# Editing a minibinder against a sulfocyanin-like domain

The target is the sulfocyanin-like C-terminal domain-containing protein from Thermodesulfobacteriota.

Target sequence: MALGACVPLGYVKDPTPWVEAADWTQAETVRVEMTEYRFEPQVLSFREGKPYIMELVNRGREKHYFAAPDFLRAIAARKAEVPEVVEAKAWRFTSFELYPGQTLRLFFVAVTPGTYPLTCTIPGHADRGMRAAVKIEKAPPKK

Starting minibinder: MPVVEITEDVPSDLVILDFKEAGLYAVVVFLKGQRVRFDVEGDPSAYSPELRPKAGRVEITLKR

This is the structural model for those sequences.
């Protein structure tokens, strides 16, 4: 259980208000590459309240998972898509499986500040270095 | 304990896998020679056309 705030299981209860309030024309695209055996970058940073498109690309020769259930509970997901193939609108993604050469785009608003683990759950990959940190940072004071 | 079994040659474009533990599911889509899997929490088959997006809802759109 992530203890970044006094928030029950399922940190973001209702993604809809966050998704509807966001200006998706301002969404920042963040590229995450997966290879044997790493995520690049190994530290991902998102700012509270901002919309993003995270583009996951498996550049390796093996299947990999983006497994970050605590991070995925801390965001308001709009959708996940494999371009030209399929999109899914779900509130509680827990991981994504990518085959070699696949690209997946996750549209989301970062909501709950904290640092969350990311691993590949294929046996042995995390032990070989396929780990990363995903941060949601508090918005700086303004206006 | 009811189980939705995976078959190797599911004839539909979409399969929902129920892992029967912890409310964990996968939605697997087979299209254009690709397999795409979304792991999710909450039963995606519990949706109804008359329910507006609520916790646990998954909407799937197949793109050509």
């Amino acid at each position: 259980m992530a203890l970044g705030a006094c928030v029950p299981l399922g940190y973001v209860k209702d993604p809809t208000p966050w998704v509807e309030a966001a200006d998706w024309t301002q969404a920042e695209t963040v590229r995450v590459e997966m290879t044997e055996y790493r995520f690049e970058p190994q530290v991902l940073s998102f700012r509270e309240g901002k919309p993003y498109i995270m583009e996951l690309v498996n550049r390796g020769r093996e299947k990999h998972y983006f497994a970050a259930p605590d991070f995925l509970r801390a965001i308001a997901a709009r959708k996940a898509e494999v371009p030209e193939v399929v999109e899914a609108k779900a509130w509680r993604f827990t991981s994504f499986e990518l085959y070699p050469g696949q690209t997946l785009r996750l549209f989301f608003v970062a909501v709950t500040p904290g640092t969350y683990p990311l691993t590949c759950t294929i046996p042995g990959h995390a032990d070989r270095g396929m780990r990363a940190a995903v941060k949601i940072e508090k918005a700086p004071p303004k206006k | 304990m009811p189980v939705v079994e995976i078959t190797e040659d599911v004839p539909s474009d979409l399969v929902i896998l129920d892992f029967k533990e912890a409310g964990l599911y996968a939605v697997v889509v087979f299209l254009k020679g690709q397999r795409v899997r979304f792991d999710v929490e909450g039963d995606p088959s519990a949706y109804s056309p008359e329910l507006r997006p609520k916790a646990g809802r998954v909407e799937i759109t197949l793109k050509r």

Every structure and binding effect here is a model's prediction, plausible but not measured.

## L31→F

What does L31→F do to the starting binder?

The variant is predicted to bind better and becomes the running best. The starting design has no reliable docked position, whereas F31, on the binder's third strand, rests against target V85. The larger ring may give the binder a hydrophobic foothold.

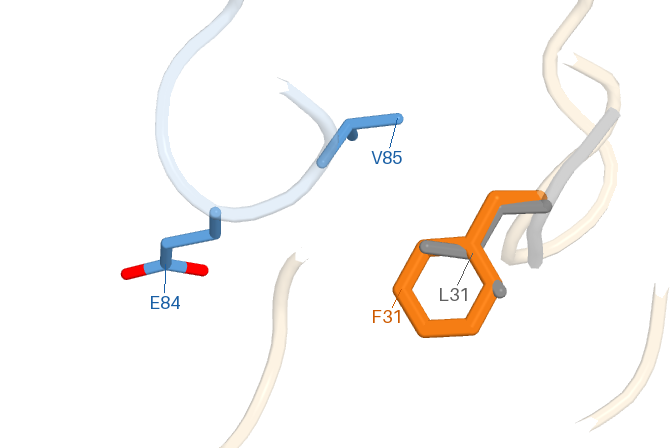
L31→F near target E84 and V85, with the old side chain gray, the new one orange and target residues blue. Only one of the repeated predictions is pictured each time, with dashes for its possible hydrogen bonds; the text follows the consensus of the predictions, so the two can differ.

## R37→H

How does R37→H, on the binder's fourth strand, compare?

Predicted binding is about the same, so R37 stays. Arginine lies against target E97, and histidine keeps that contact while adding hydrogen bonds to it, including one between backbones. These bring no evident net gain.

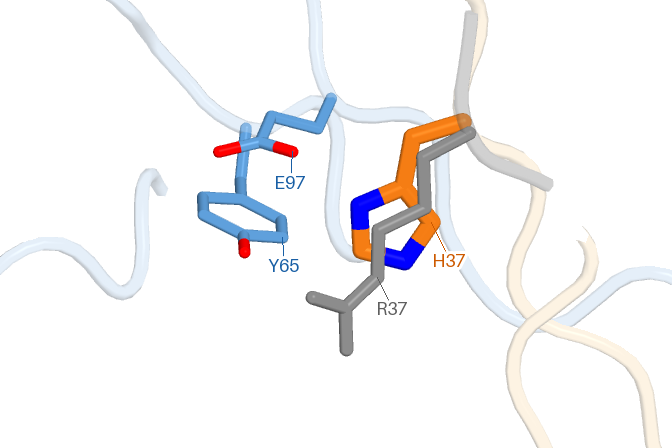
R37→H with target Y65 and E97.

## F38→A

What follows from F38→A on the same strand?

The edit is computed to be unfavorable and is dropped. Binder F38 sits among target A80, V86, A88, F93, F96 and L104, while the alanine variant has no dependable placement. A methyl group probably cannot fill this hydrophobic patch.

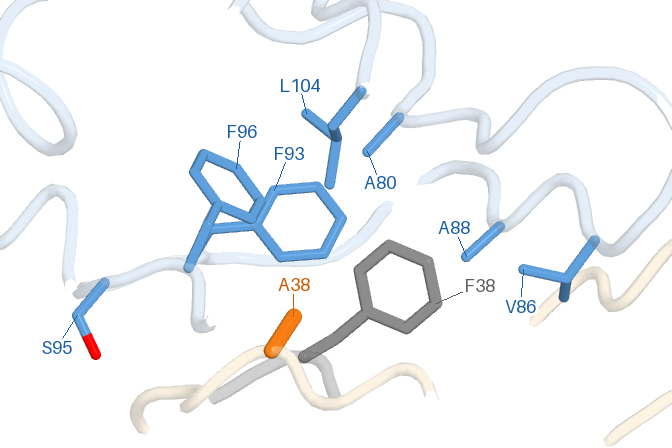
F38→A with target A80, V86, A88, F93, S95, F96 and L104.

## F31→Y

Does adding a hydroxyl through F31→Y matter?

Expected affinity hardly changes, and F31 is retained. Either ring meets target V85, suggesting that the hydroxyl is merely tolerated. Elsewhere, binder E41 and E59 gain contact with target T94 and E87, respectively, while binder Q34 leaves target V85 and binder F38 leaves target F96 and L104.

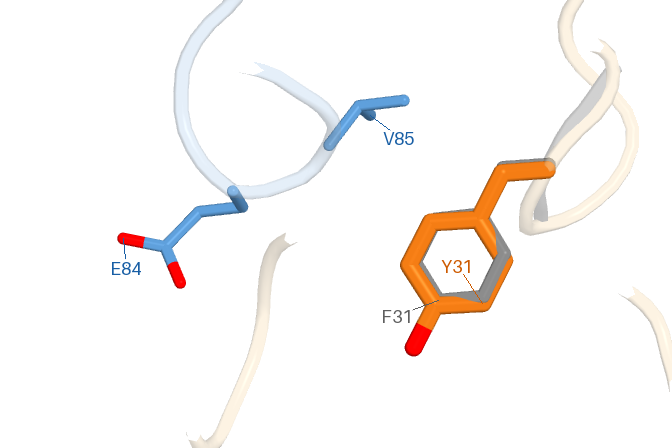
F31→Y beside target E84 and V85.

## P53→E and T61→R

What happens when P53→E, in the binder's helix, accompanies T61→R on its fifth strand?

The pair is predicted to stabilize the complex greatly, and this variant becomes the running best. Position 53 has no consistent target contact before or after. T61 only grazes target K89, whereas R61 forms a backbone hydrogen bond with target E87.

The binder repositions, bringing its L51, K54 and A55 against target W91. Binder Q34 and R57 leave target V85, and R57 loses its salt bridge to target E87. Removing proline could relax the helix, and arginine could favor strand pairing, but neither edit is tested alone, so neither can take the credit.

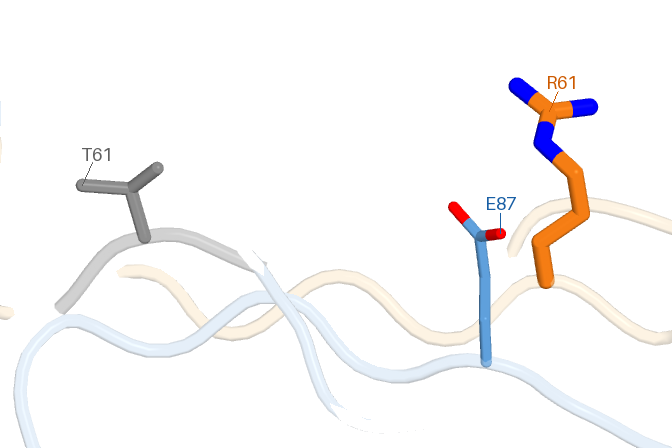
T61→R near target E87, with the old binder laid onto the new pose.

## A46→L

How does the binder respond to the loop edit A46→L?

It is predicted to bind far worse, so A46 remains. Neither side chain holds a steady target contact, yet the binder shifts and its L51, K54 and A55 leave target W91. Binder R57 returns to target V85 and E87 but also approaches the like-charged target K79. Leucine's bulk may disturb the loop and neighboring helix.

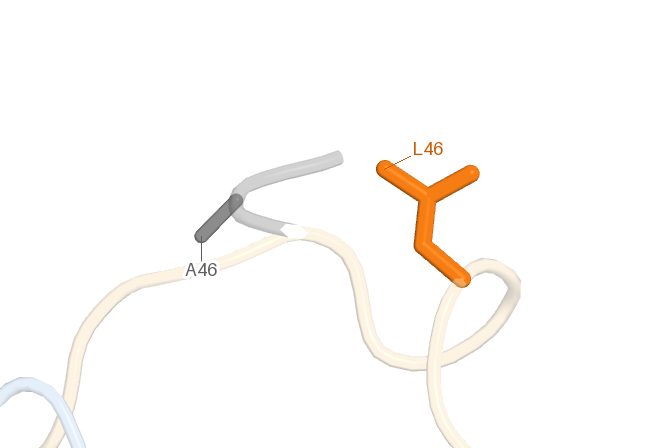
A46→L, with the old binder laid onto the new pose and no target residue close enough to draw.

## F38→E

What is the effect of introducing a charge with F38→E?

The edit is expected to reduce affinity sharply and is discarded. Binder F38 nestles against target A80, V86, A88 and F93, but with glutamate no convincing arrangement emerges. Burying a carboxylate there would be costly, and both replacements at this position point to a need for hydrophobic bulk.

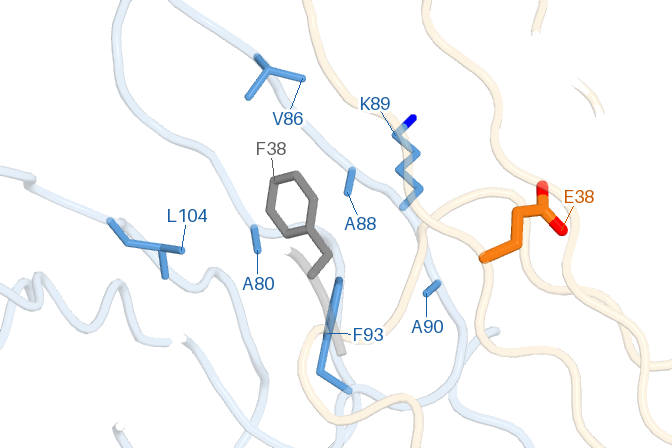
F38→E laid onto the earlier pose, with target A80, V86, A88, K89, A90, F93 and L104.

## L62→G

What comes of L62→G on the binder's fifth strand?

The variant is predicted to bind worse, and L62 is kept. Both residues only brush target V85 and V86, so contacts do not explain the loss. Glycine may loosen the strand or weaken the binder's own core.

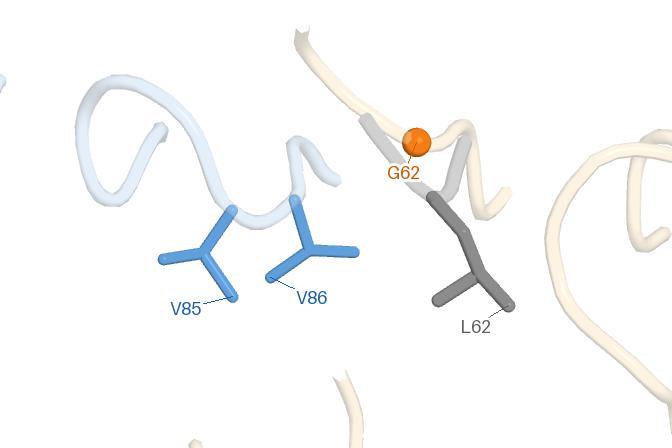
L62→G near target V85 and V86.

## A55→I

How does A55→I in the binder's helix fare?

It is computed to be strongly unfavorable and is not kept. Isoleucine touches target W91, as alanine does, and binder L24, V40 and L62 gain contact with target T94, A90 and V86, respectively. Those gains do not explain the result, though a β-branched side chain may suit the helix poorly.

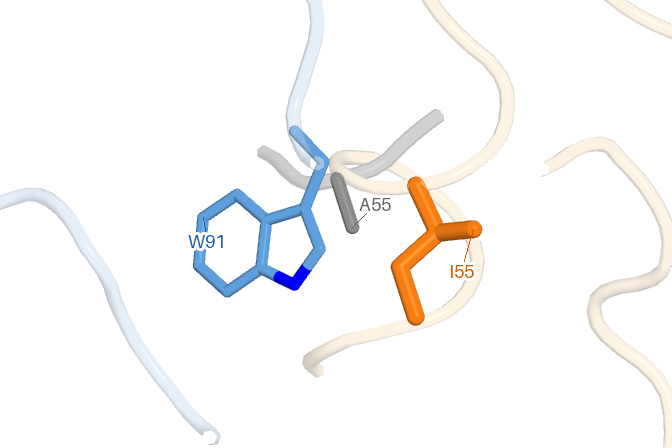
A55→I beside target W91.

## K54→Y

And the neighboring helix edit, K54→Y?

This is predicted to destabilize the complex severely, so K54 stays. The lysine forms a salt bridge with target D14 and lies along target W91, while tyrosine sustains neither contact. Binder L51 and A55 also lose W91, and binder V58 loses target A90. Lysine's charged tip and flexible hydrocarbon stem seem to suit this spot.

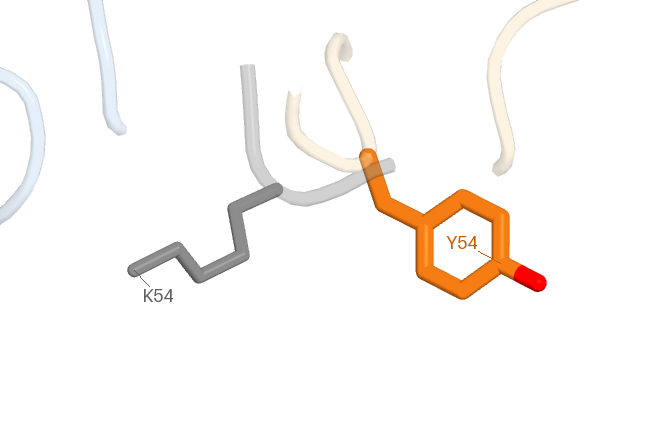
K54→Y, with the old binder laid onto the new pose and no target residue close enough to draw.

## I60→L

What does swapping isomers with I60→L do to the binder's fifth strand?

The swap is expected to reduce affinity greatly and is set aside. Leucine keeps isoleucine's contact with target A88 and adds backbone hydrogen bonds to target E87 and K89. However, the binder shifts: its Q34 and R57 return to target V85, Q34 loses a hydrogen bond to target Q102, and L51 and K54 leave target W91. Isoleucine's shape may hold the strand in a more favorable alignment.

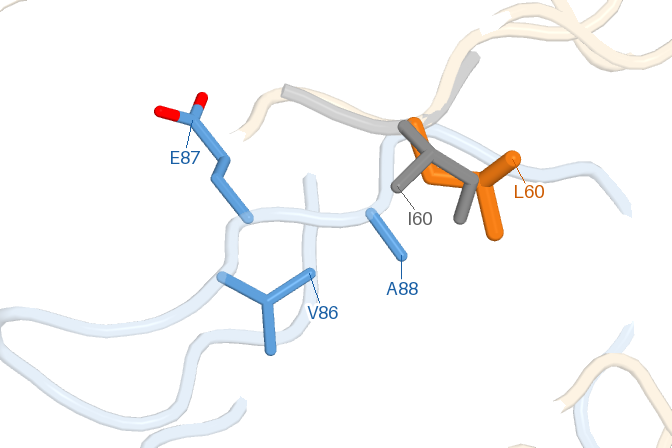
I60→L with target V86, E87 and A88.

## K32→R

Does K32→R, which preserves a binder loop's charge, make a difference?

The variant is predicted to bind much worse, and K32 remains. Both residues hydrogen-bond to the backbone of target E84, so the local contact offers no explanation. The binder moves, gaining hydrogen bonds from its R37 and D39 to target E97 and T94, respectively, while its L51, K54 and A55 lose target W91.

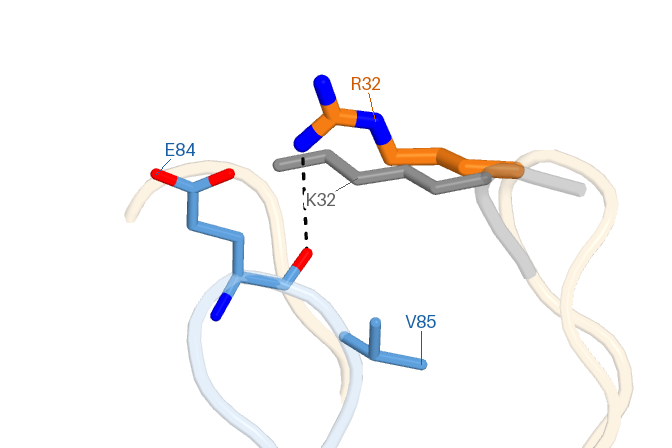
K32→R near target E84 and V85.

## G42→F

What does G42→F do on the binder's fourth strand?

It is expected to enhance affinity, and the variant becomes the running best. Neither residue contacts the target consistently, leaving the gain unexplained. Replacing flexible glycine might steady the strand.

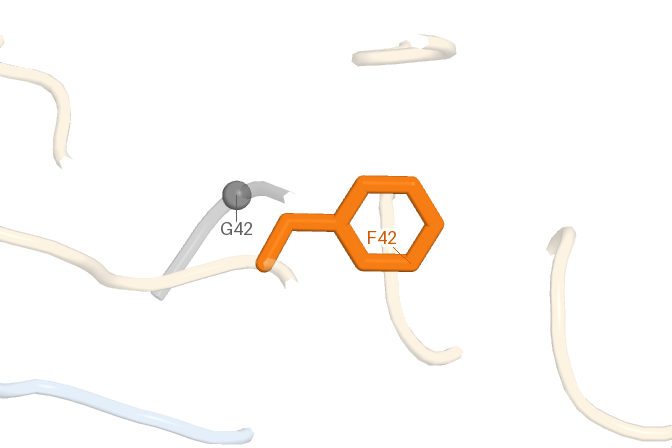
G42→F, with no target residue close enough to draw.

## S45→T

How does the binder's loop take S45→T?

The edit is computed to be roughly neutral, so S45 stays. Serine skims target A5, and threonine has no lasting contact. That faint touch apparently contributes little.

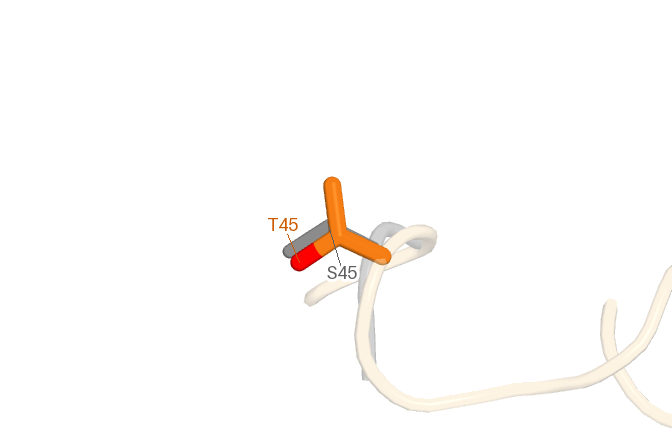
S45→T, with no target residue close enough to draw.

## E59→D

What about shortening a fifth-strand side chain with E59→D?

Predicted binding is essentially unchanged, and binder E59 is retained. Both residues hydrogen-bond to target K89 backbone to backbone, which probably makes side-chain length unimportant.

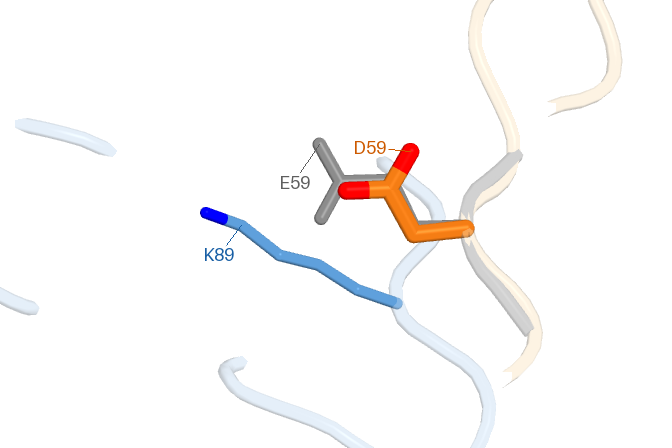
E59→D beside target K89.

## A46→L with F42 present

What does A46→L do now that the binder carries F42?

It is again predicted to destabilize the complex greatly and is dropped. Here A46 lightly touches target V7, Y11 and K13, whereas leucine makes no steady contact. The binder shifts, gaining contacts that include a salt bridge from its E5 to target K89. Its Y47 leaves target K13, and its L51 and K54 leave target W91, again suggesting that the loop accommodates leucine poorly.

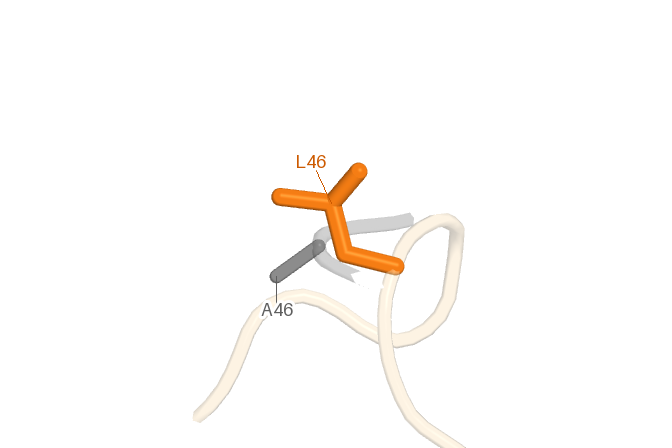
A46→L, with the old binder laid onto the new pose and no target residue close enough to draw.

## The edits together

The overall best design carries L31→F, G42→F, P53→E and T61→R. It is predicted to bind far better than the start, with a confidently modelled interface.

Final minibinder: MPVVEITEDVPSDLVILDFKEAGLYAVVVFFKGQRVRFDVEFDPSAYSPELREKAGRVEIRLKR

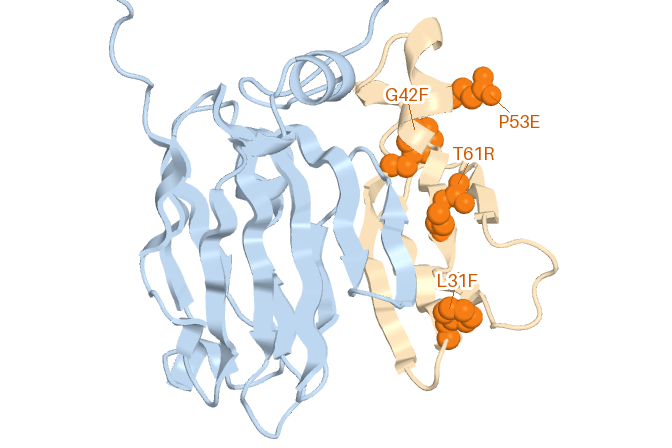
The whole final complex, with the target pale blue, the binder pale orange and side chains that differ from the start as orange spheres.

## What does this target want from a binder?

The predictions favor hydrophobic cover for the target's strands: a large nonpolar residue at binder 38 against target A80, V86, A88, F93 and F96, an aromatic ring at 31 against target V85, and isoleucine at 60 against target A88.

Binder D39, E41, E59, R61 and K63 pair with the target's backbone. Around them, binder R35 forms a salt bridge with target E97, E41 with target R73, and K63 with target E81 and E87.

The predictions also favor gathering binder Y47, L51, K54 and A55 around target W91, with lysine at 54 and small alanine at 55. Every variant that loses contacts there is predicted to bind far worse, even when it gains others. F42 and the E53/R61 pair are favored too, for less certain reasons.

The modelled results argue against a small or charged residue at binder 38, added bulk at 46 or 55, tyrosine at 54 and glycine at 62. They also warn against assuming that conservative edits such as I60→L and K32→R are harmless.